# Side-chain replacements in a nanobody against a PemK/MazF family toxin

The nanobody covers a surface of strands and loops, with a helix at one edge, where positively charged side chains lie among prolines, aliphatic residues and a tryptophan. This surface belongs to the target, a bacterial PemK/MazF family toxin from a type II toxin-antitoxin system.

Target sequence: MWDVVLIGFPITDLQAPKKRPAVILSSETYNENRPDVILMAITSKIRQPLEVGEAAVADWEQAGLIKPSVFKPLIATIEQNQIVRRIGAISPKDCNTLKNILHVVLDT

Starting nanobody sequence: EVQLVESGGGLVQPGRSLTLSCAASGFTFRIDFMGWYRQAPGKQRELVAAISGTIIKYADSVKGRFTISRDNAKNSIYLQMNSLRPEDTALYYCAAADEDSYDRLYWGQGTQVTVSS

Numbering is sequential along each chain and follows no antibody scheme. In the starting complex, the binder's CDR1 and CDR3 loops converge on target Lys67, while CDR2 rests against target Pro68. Acidic residues in CDR3 also reach target Lys19, Lys45 and Arg85.

All structures and binding effects described here are computed, and none is measured. Each design is made from, and compared with, the best one so far, called the incumbent.

## A97V and E99D

With A97V and E99D in CDR3, the design ranks far worse than the starting nanobody. Binder Ala97 originally lies against target Lys67, to which binder Glu99 makes a backbone hydrogen bond. The variant cannot be placed reliably on the toxin. A branched valine may crowd the lysine, but its effect cannot be separated from that of the shorter acid.

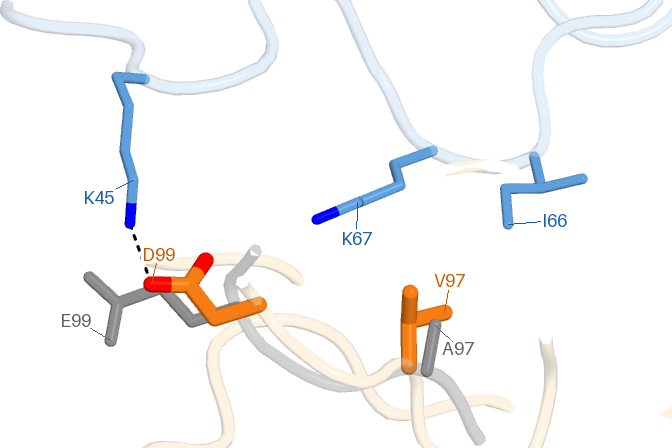
E99D and A97V are shown with old side chains in gray, new ones in orange, and target Lys45, Ile66 and Lys67 in blue. These views use one predicted model apiece and draw its polar contacts as dashes; the discussion ignores those that don't recur across predictions.

## D32Y, D100W and R104Y

The replacements D32Y, D100W and R104Y make predicted binding far weaker. In the incumbent, Asp32 of CDR1 forms a salt bridge with target Lys67, Asp100 of CDR3 pairs with target Lys45, and binder Arg104 grazes target Ile66. No dependable complex emerges, plausibly because bulky, neutral rings cannot supply the charge that complements these lysines.

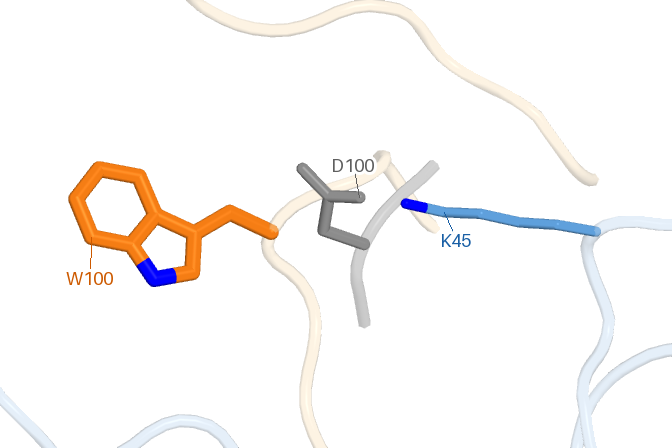
D100W is shown near target Lys45, with the variant laid onto the earlier design's pose.

## T54S, D98L and R104K

Combining T54S in CDR2 with D98L and R104K in CDR3 gives a design that ranks better and becomes the incumbent. Binder position 54 still has no lasting contact, Leu98 keeps the backbone hydrogen bond to target Lys67, and binder Lys104 brushes target Ile66 as the arginine does. These contacts do not explain the gain. All three replacements are carried forward.

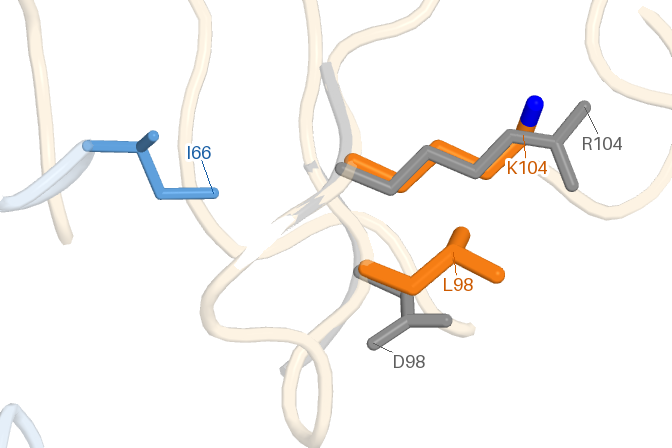
D98L and R104K are shown with target Ile66.

## F33Y, E99R and L105F

The design carrying F33Y, E99R and L105F comes out far behind in the prediction. The incumbent's Phe33, in CDR1, sits against target Trp60, Lys67 and Pro68. In its CDR3, Glu99 only skims target Lys67 and Leu105 leans on target Ile66. The variant's position is uncertain. Arginine could be repelled by the nearby lysines, and the enlarged side chains at 33 and 105 may fit poorly.

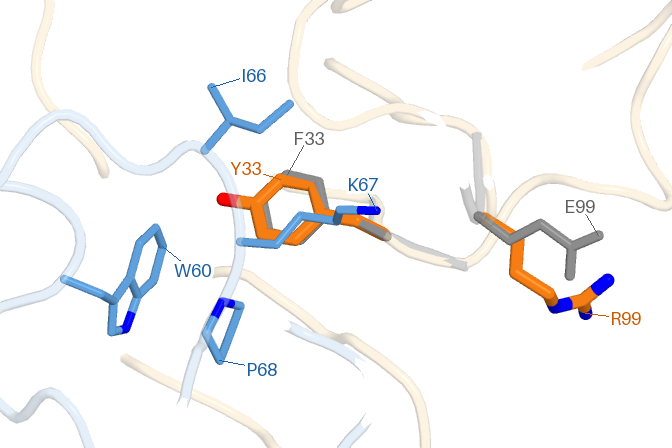
F33Y and E99R, laid onto the earlier design's pose, appear with target Trp60, Ile66, Lys67 and Pro68.

## D32T, Y102D and D103N

Together, D32T, Y102D and D103N rank far worse. Beforehand, binder Asp32 pairs with target Lys67, and Tyr102 of CDR3 covers target Pro21. Its neighbor Asp103 touches target Leu6 and forms salt bridges with target Lys19 and Arg85. The variant has no reliable binding mode, which may reflect the combined loss of well-placed acids and an aromatic ring.

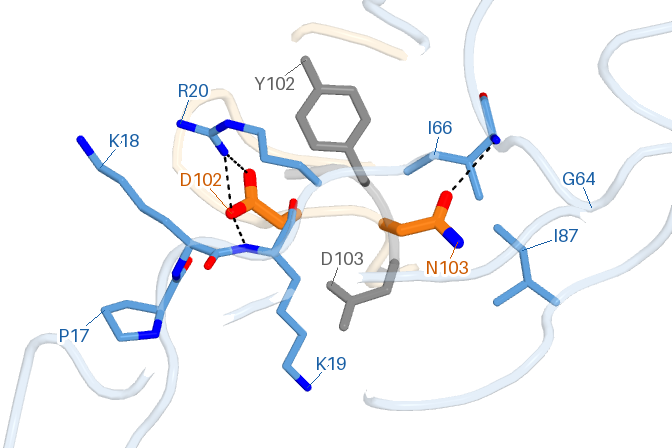
D103N and Y102D are shown with target residues including Lys18, Lys19, Arg20 and Ile66.

## A97T and L105Q

After A97T and L105Q, predicted binding is much weaker. Binder Ala97 and Leu105 offer nonpolar surfaces to target Lys67 and Ile66, respectively, and the variant yields no trustworthy contacts for comparison. Both replacements add polar groups, which may be costly to bury against isoleucine and the hydrocarbon stem of lysine.

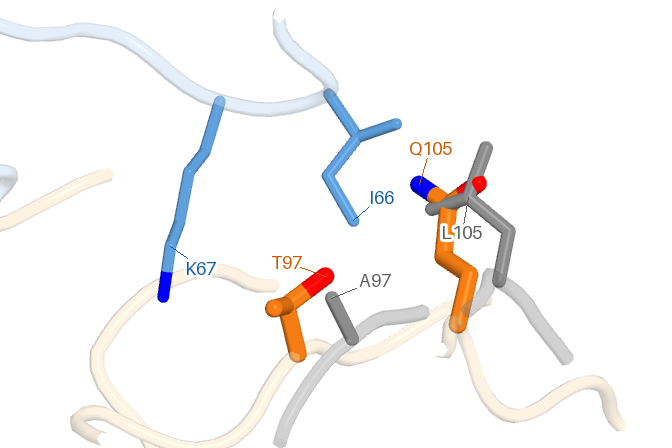
A97T and L105Q appear beside target Ile66 and Lys67.

## F33A and L98D

Pairing F33A with the reversion L98D leaves the ranking about level, so the incumbent stays. Binder Ala33 still meets target Lys67 but gives up the ring's contacts with target Trp60 and Pro68. The backbone hydrogen bond from binder position 98 persists. Elsewhere, binder Asp32 gains a hydrogen bond to target Ser44 and packing against target Lys67, while binder Ala50 reaches target Trp60. These adjustments may compensate for the missing ring.

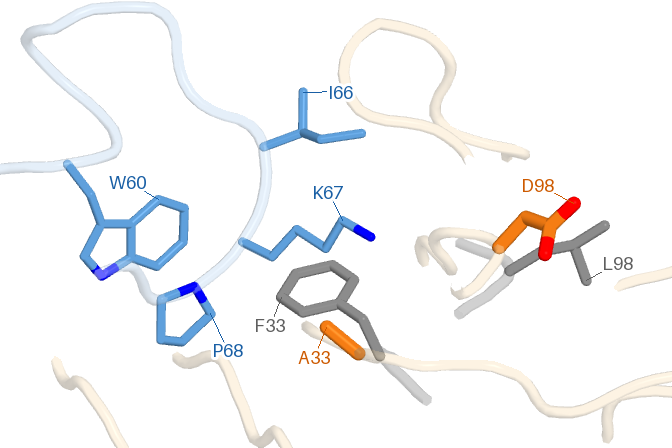
F33A and L98D are shown with target Trp60, Ile66, Lys67 and Pro68.

## D32S, F33V and Y102F

D32S, F33V and Y102F put the design far behind in the prediction. Serine removes the charge that pairs with target Lys67, valine replaces the ring lying on target Trp60, Lys67 and Pro68, and phenylalanine removes the hydroxyl from the ring over target Pro21. The variant finds no convincing placement. Since the design with Ala33 holds level, losing that ring alone seems an insufficient explanation.

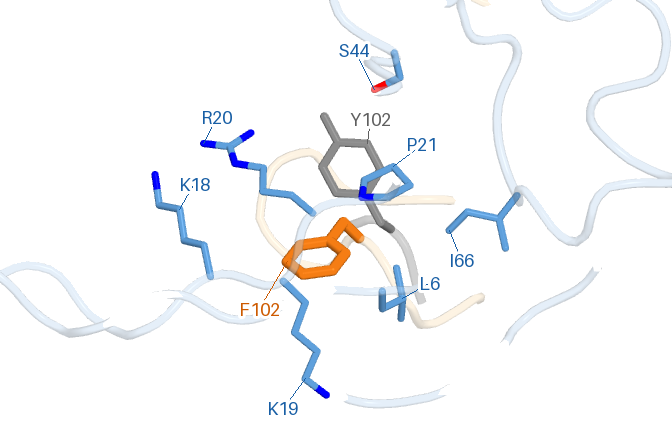
Y102F, laid onto the earlier design's pose, is shown among target residues including Lys19, Pro21 and Ser44.

## F33D, S101E and D103E

A design with F33D, S101E and D103E ranks far worse. In the incumbent, Phe33 occupies the patch around target Pro68, Ser101 makes a backbone hydrogen bond to target Lys67, and Asp103 pairs with target Lys19 and Arg85. The new complex is too uncertain to interpret. Extra negative charge evidently does not suffice on this basic surface, perhaps because an acid also needs a suitable position and reach.

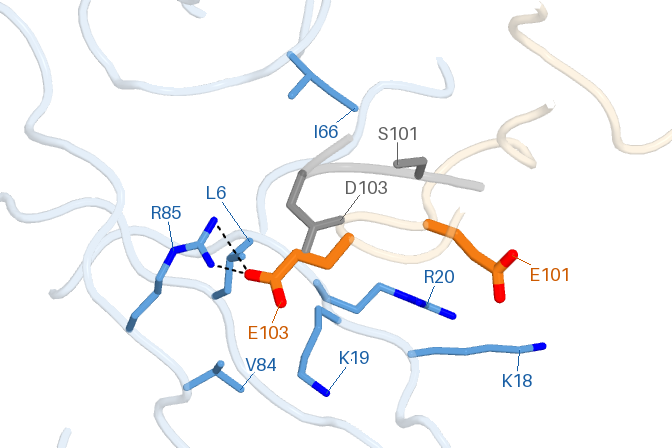
D103E and S101E are shown with target residues including Leu6, Lys19, Ile66 and Arg85.

## D32I, S52G and Y102H

With D32I, S52G and Y102H, predicted binding is far weaker. The original binder residues provide the salt bridge to target Lys67, a CDR2 contact with target Pro68 and packing against target Pro21, respectively. No well-defined arrangement replaces them. The lost charge is a plausible cause, although a more flexible CDR2 and a smaller, more polar ring could also contribute.

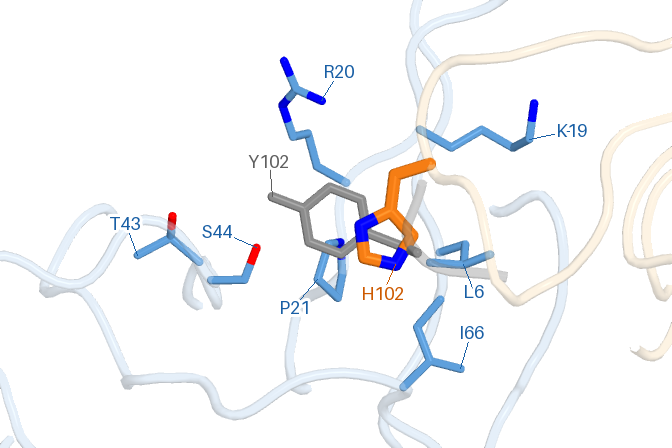
Y102H appears among target residues including Pro21, Thr43 and Ser44.

## F29S and S52L

The design with F29S and S52L comes out far ahead in the prediction, and both replacements pass into the new incumbent. Position 29 in CDR1 makes no sustained contact before or after. In CDR2, Ser52 meets target Pro68, whereas Leu52 spans target Ser44 and Pro68. Binder Tyr102 gains packing and a hydrogen bond with target Thr43, although binder Asp103 loses its salt bridge to target Arg85. Leucine probably fills space between the two target loops, but an indirect contribution from F29S cannot be excluded.

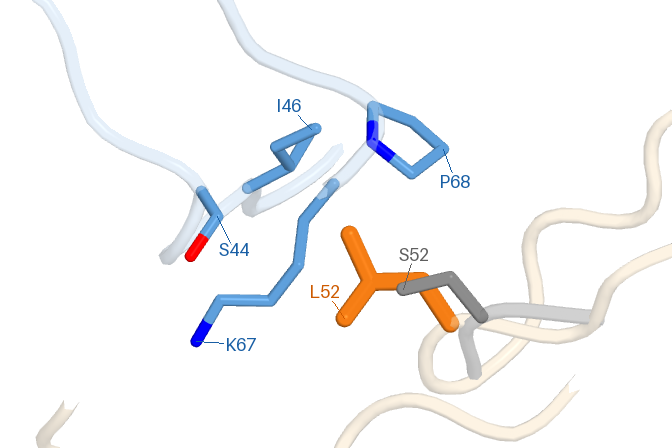
S52L is shown with target Ser44, Ile46, Lys67 and Pro68.

## E99D and D100L

E99D with D100L ranks worse than the new incumbent. Binder Glu99 has only glancing contacts, while Asp99 forms a salt bridge with target Lys45 and a backbone hydrogen bond to target Lys67. However, binder Asp100, which now pairs with target Lys18, gives way to a leucine that scarcely reaches target Pro17. Binder Leu52 also shifts from target Ser44 to Lys67. The new interactions apparently fail to repay these losses.

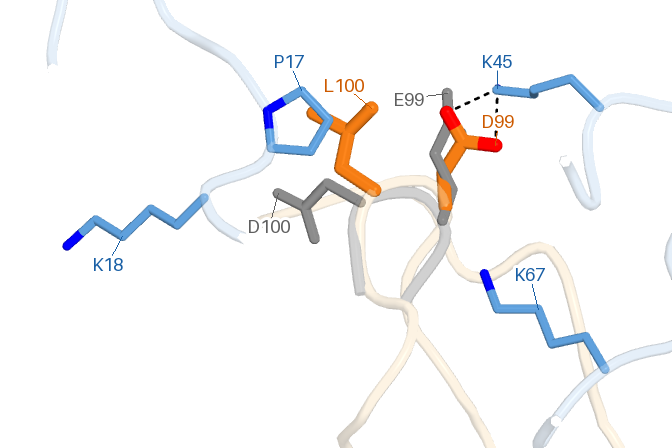
E99D and D100L appear with target Pro17, Lys18, Lys45 and Lys67.

## S29F and L98P

The reversion S29F, combined with L98P, weakens predicted binding. Binder position 29 remains without a stable contact, and Pro98 preserves the backbone hydrogen bond to target Lys67. Binder Ala97 loses its packing against that lysine, while gains elsewhere include a salt bridge from binder Lys57 to target Glu61. Proline may constrain CDR3 unfavorably, or serine at 29 may matter indirectly.

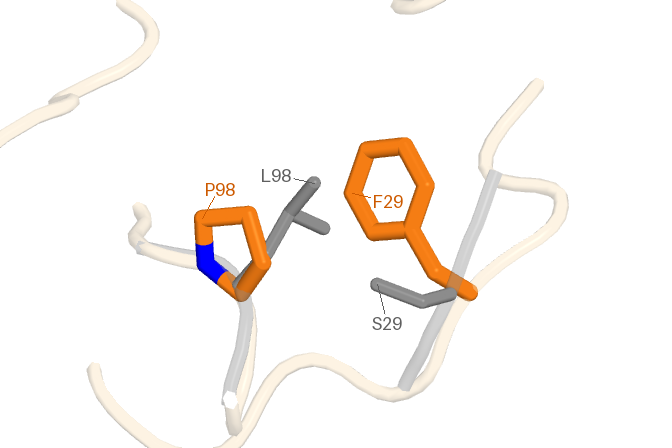
L98P and S29F are shown with no target residue close enough to be drawn.

## D103G and L105A

Trimming CDR3 side chains through D103G and L105A leaves the design far behind in the prediction. Binder Asp103 touches target Leu6 and pairs with target Lys19, whereas glycine offers only a backbone hydrogen bond to target Arg85. Binder Ala105 settles against target Ile66, which the incumbent's leucine hardly reaches. The contacts therefore suggest that losing the aspartate is the likelier cause.

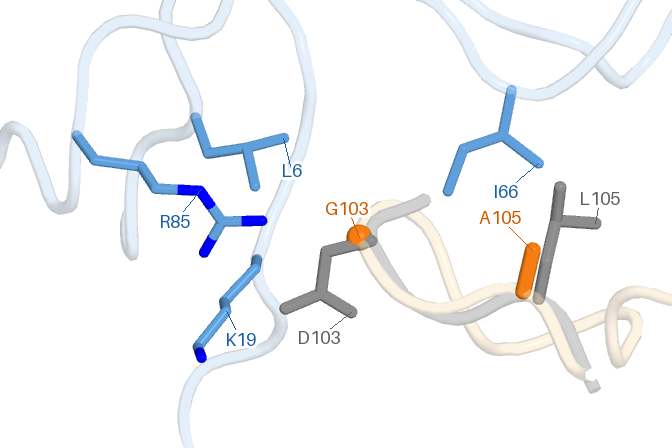
D103G and L105A are shown with target Leu6, Lys19, Ile66 and Arg85.

## K57N and Y102F

When K57N accompanies Y102F, the design ranks worse. Position 57 in CDR2 exchanges packing against target Pro68 for a hydrogen bond to target Trp60. Binder Phe102 keeps target Pro21 but loses the tyrosine's contacts with target Thr43 and Ser44, including the hydrogen bond to the threonine. Binder Asp103 also leaves target Leu6. The tyrosine hydroxyl may help seat CDR3, though its removal is not tested alone.

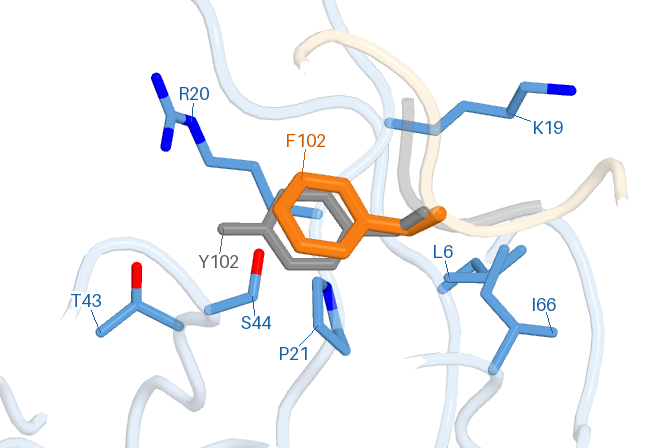
Y102F is shown with target residues including Leu6, Pro21, Thr43 and Ser44.

## L52F and D103T

L52F and D103T together give weaker predicted binding. Binder Phe52 retains the leucine's contacts with target Ser44 and Pro68 and extends to target Ile46 and Lys67, while binder Ile55 moves from target Ile46 to Pro68. Binder Thr103 still touches target Leu6 but cannot form the salt bridge with target Lys19. Broader packing may not offset the lost charge, or the ring itself may disturb CDR2.

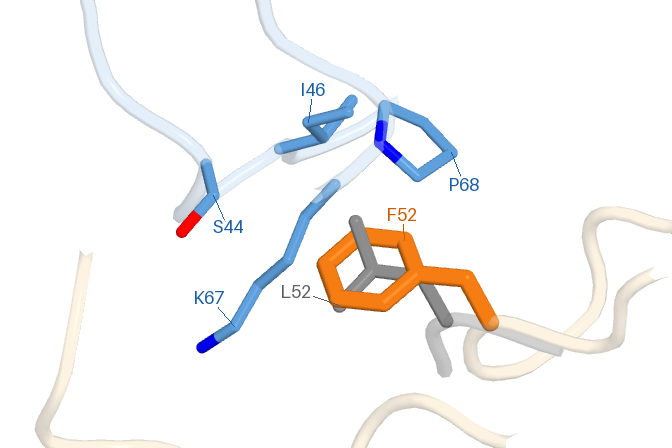
L52F appears beside target Ser44, Ile46, Lys67 and Pro68.

## F33G, G53K and A97T

The combination of F33G, G53K and A97T comes out behind in the prediction. Binder Gly33 loses the ring's contacts with target Lys67 and Pro68. Binder Lys53, unlike the glycine it replaces, hydrogen-bonds to the backbone of target Ile46, and binder Thr97 meets target Ile66 as well as Lys67. However, binder Leu52 leaves target Ser44, and binder Tyr102 loses its hydrogen bond to target Thr43, suggesting that local gains unsettle the wider fit.

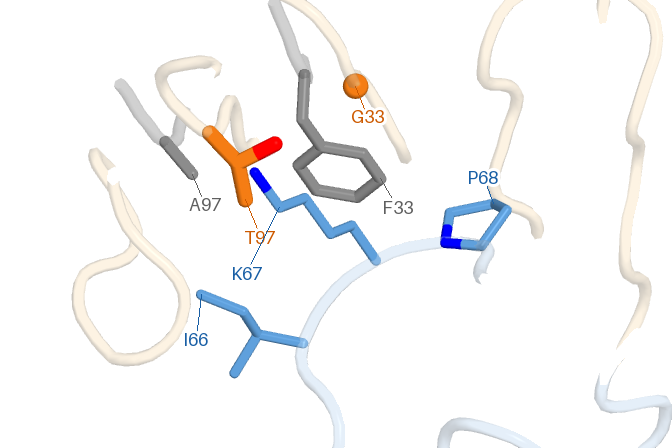
A97T and F33G are shown with target Ile66, Lys67 and Pro68.

## F29S, S52L, T54S, D98L and R104K together

The best design overall carries F29S, S52L, T54S, D98L and R104K. It ranks far better than the starting nanobody, and its interface is predicted with confidence.

Final sequence: EVQLVESGGGLVQPGRSLTLSCAASGFTSRIDFMGWYRQAPGKQRELVAAILGSIIKYADSVKGRFTISRDNAKNSIYLQMNSLRPEDTALYYCAAALEDSYDKLYWGQGTQVTVSS

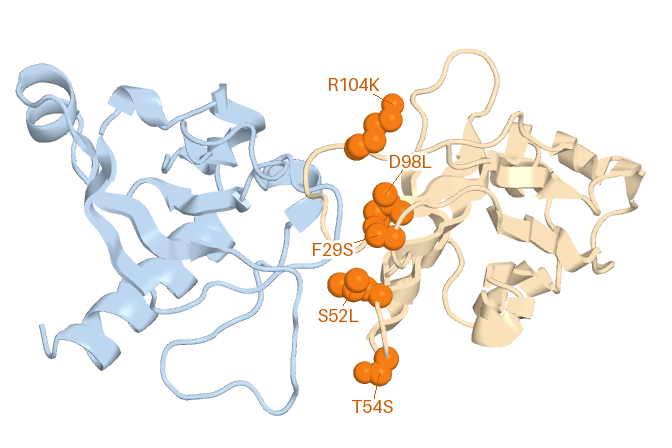
The whole final complex shows the target in pale blue, the binder in pale orange and the side chains that differ from the start as orange spheres.

The predictions favor a binder that surrounds target Lys67, using an aspartate at 32, a small nonpolar residue at 97 and backbone hydrogen bonds from 98 and 101. They also favor aspartates at binder positions 100 and 103, facing target Lys18 and Lys19, and a tyrosine at 102 that covers target Pro21 while hydrogen-bonding to target Thr43.

Nonpolar packing completes the preferred interface, with binder Leu52 across target Ser44 and Pro68, binder Ile55 against target Ile46 and framework Leu47 against target Trp60. Phenylalanine suits binder position 33, although alanine is tolerated in one combination.

Because the replacements always come in groups, these preferences remain inferences. Within that limit, the predictions argue against removing the binder's paired aspartates, replacing Tyr102, putting branched side chains at 97, or adding charge and bulk at the expense of existing contacts.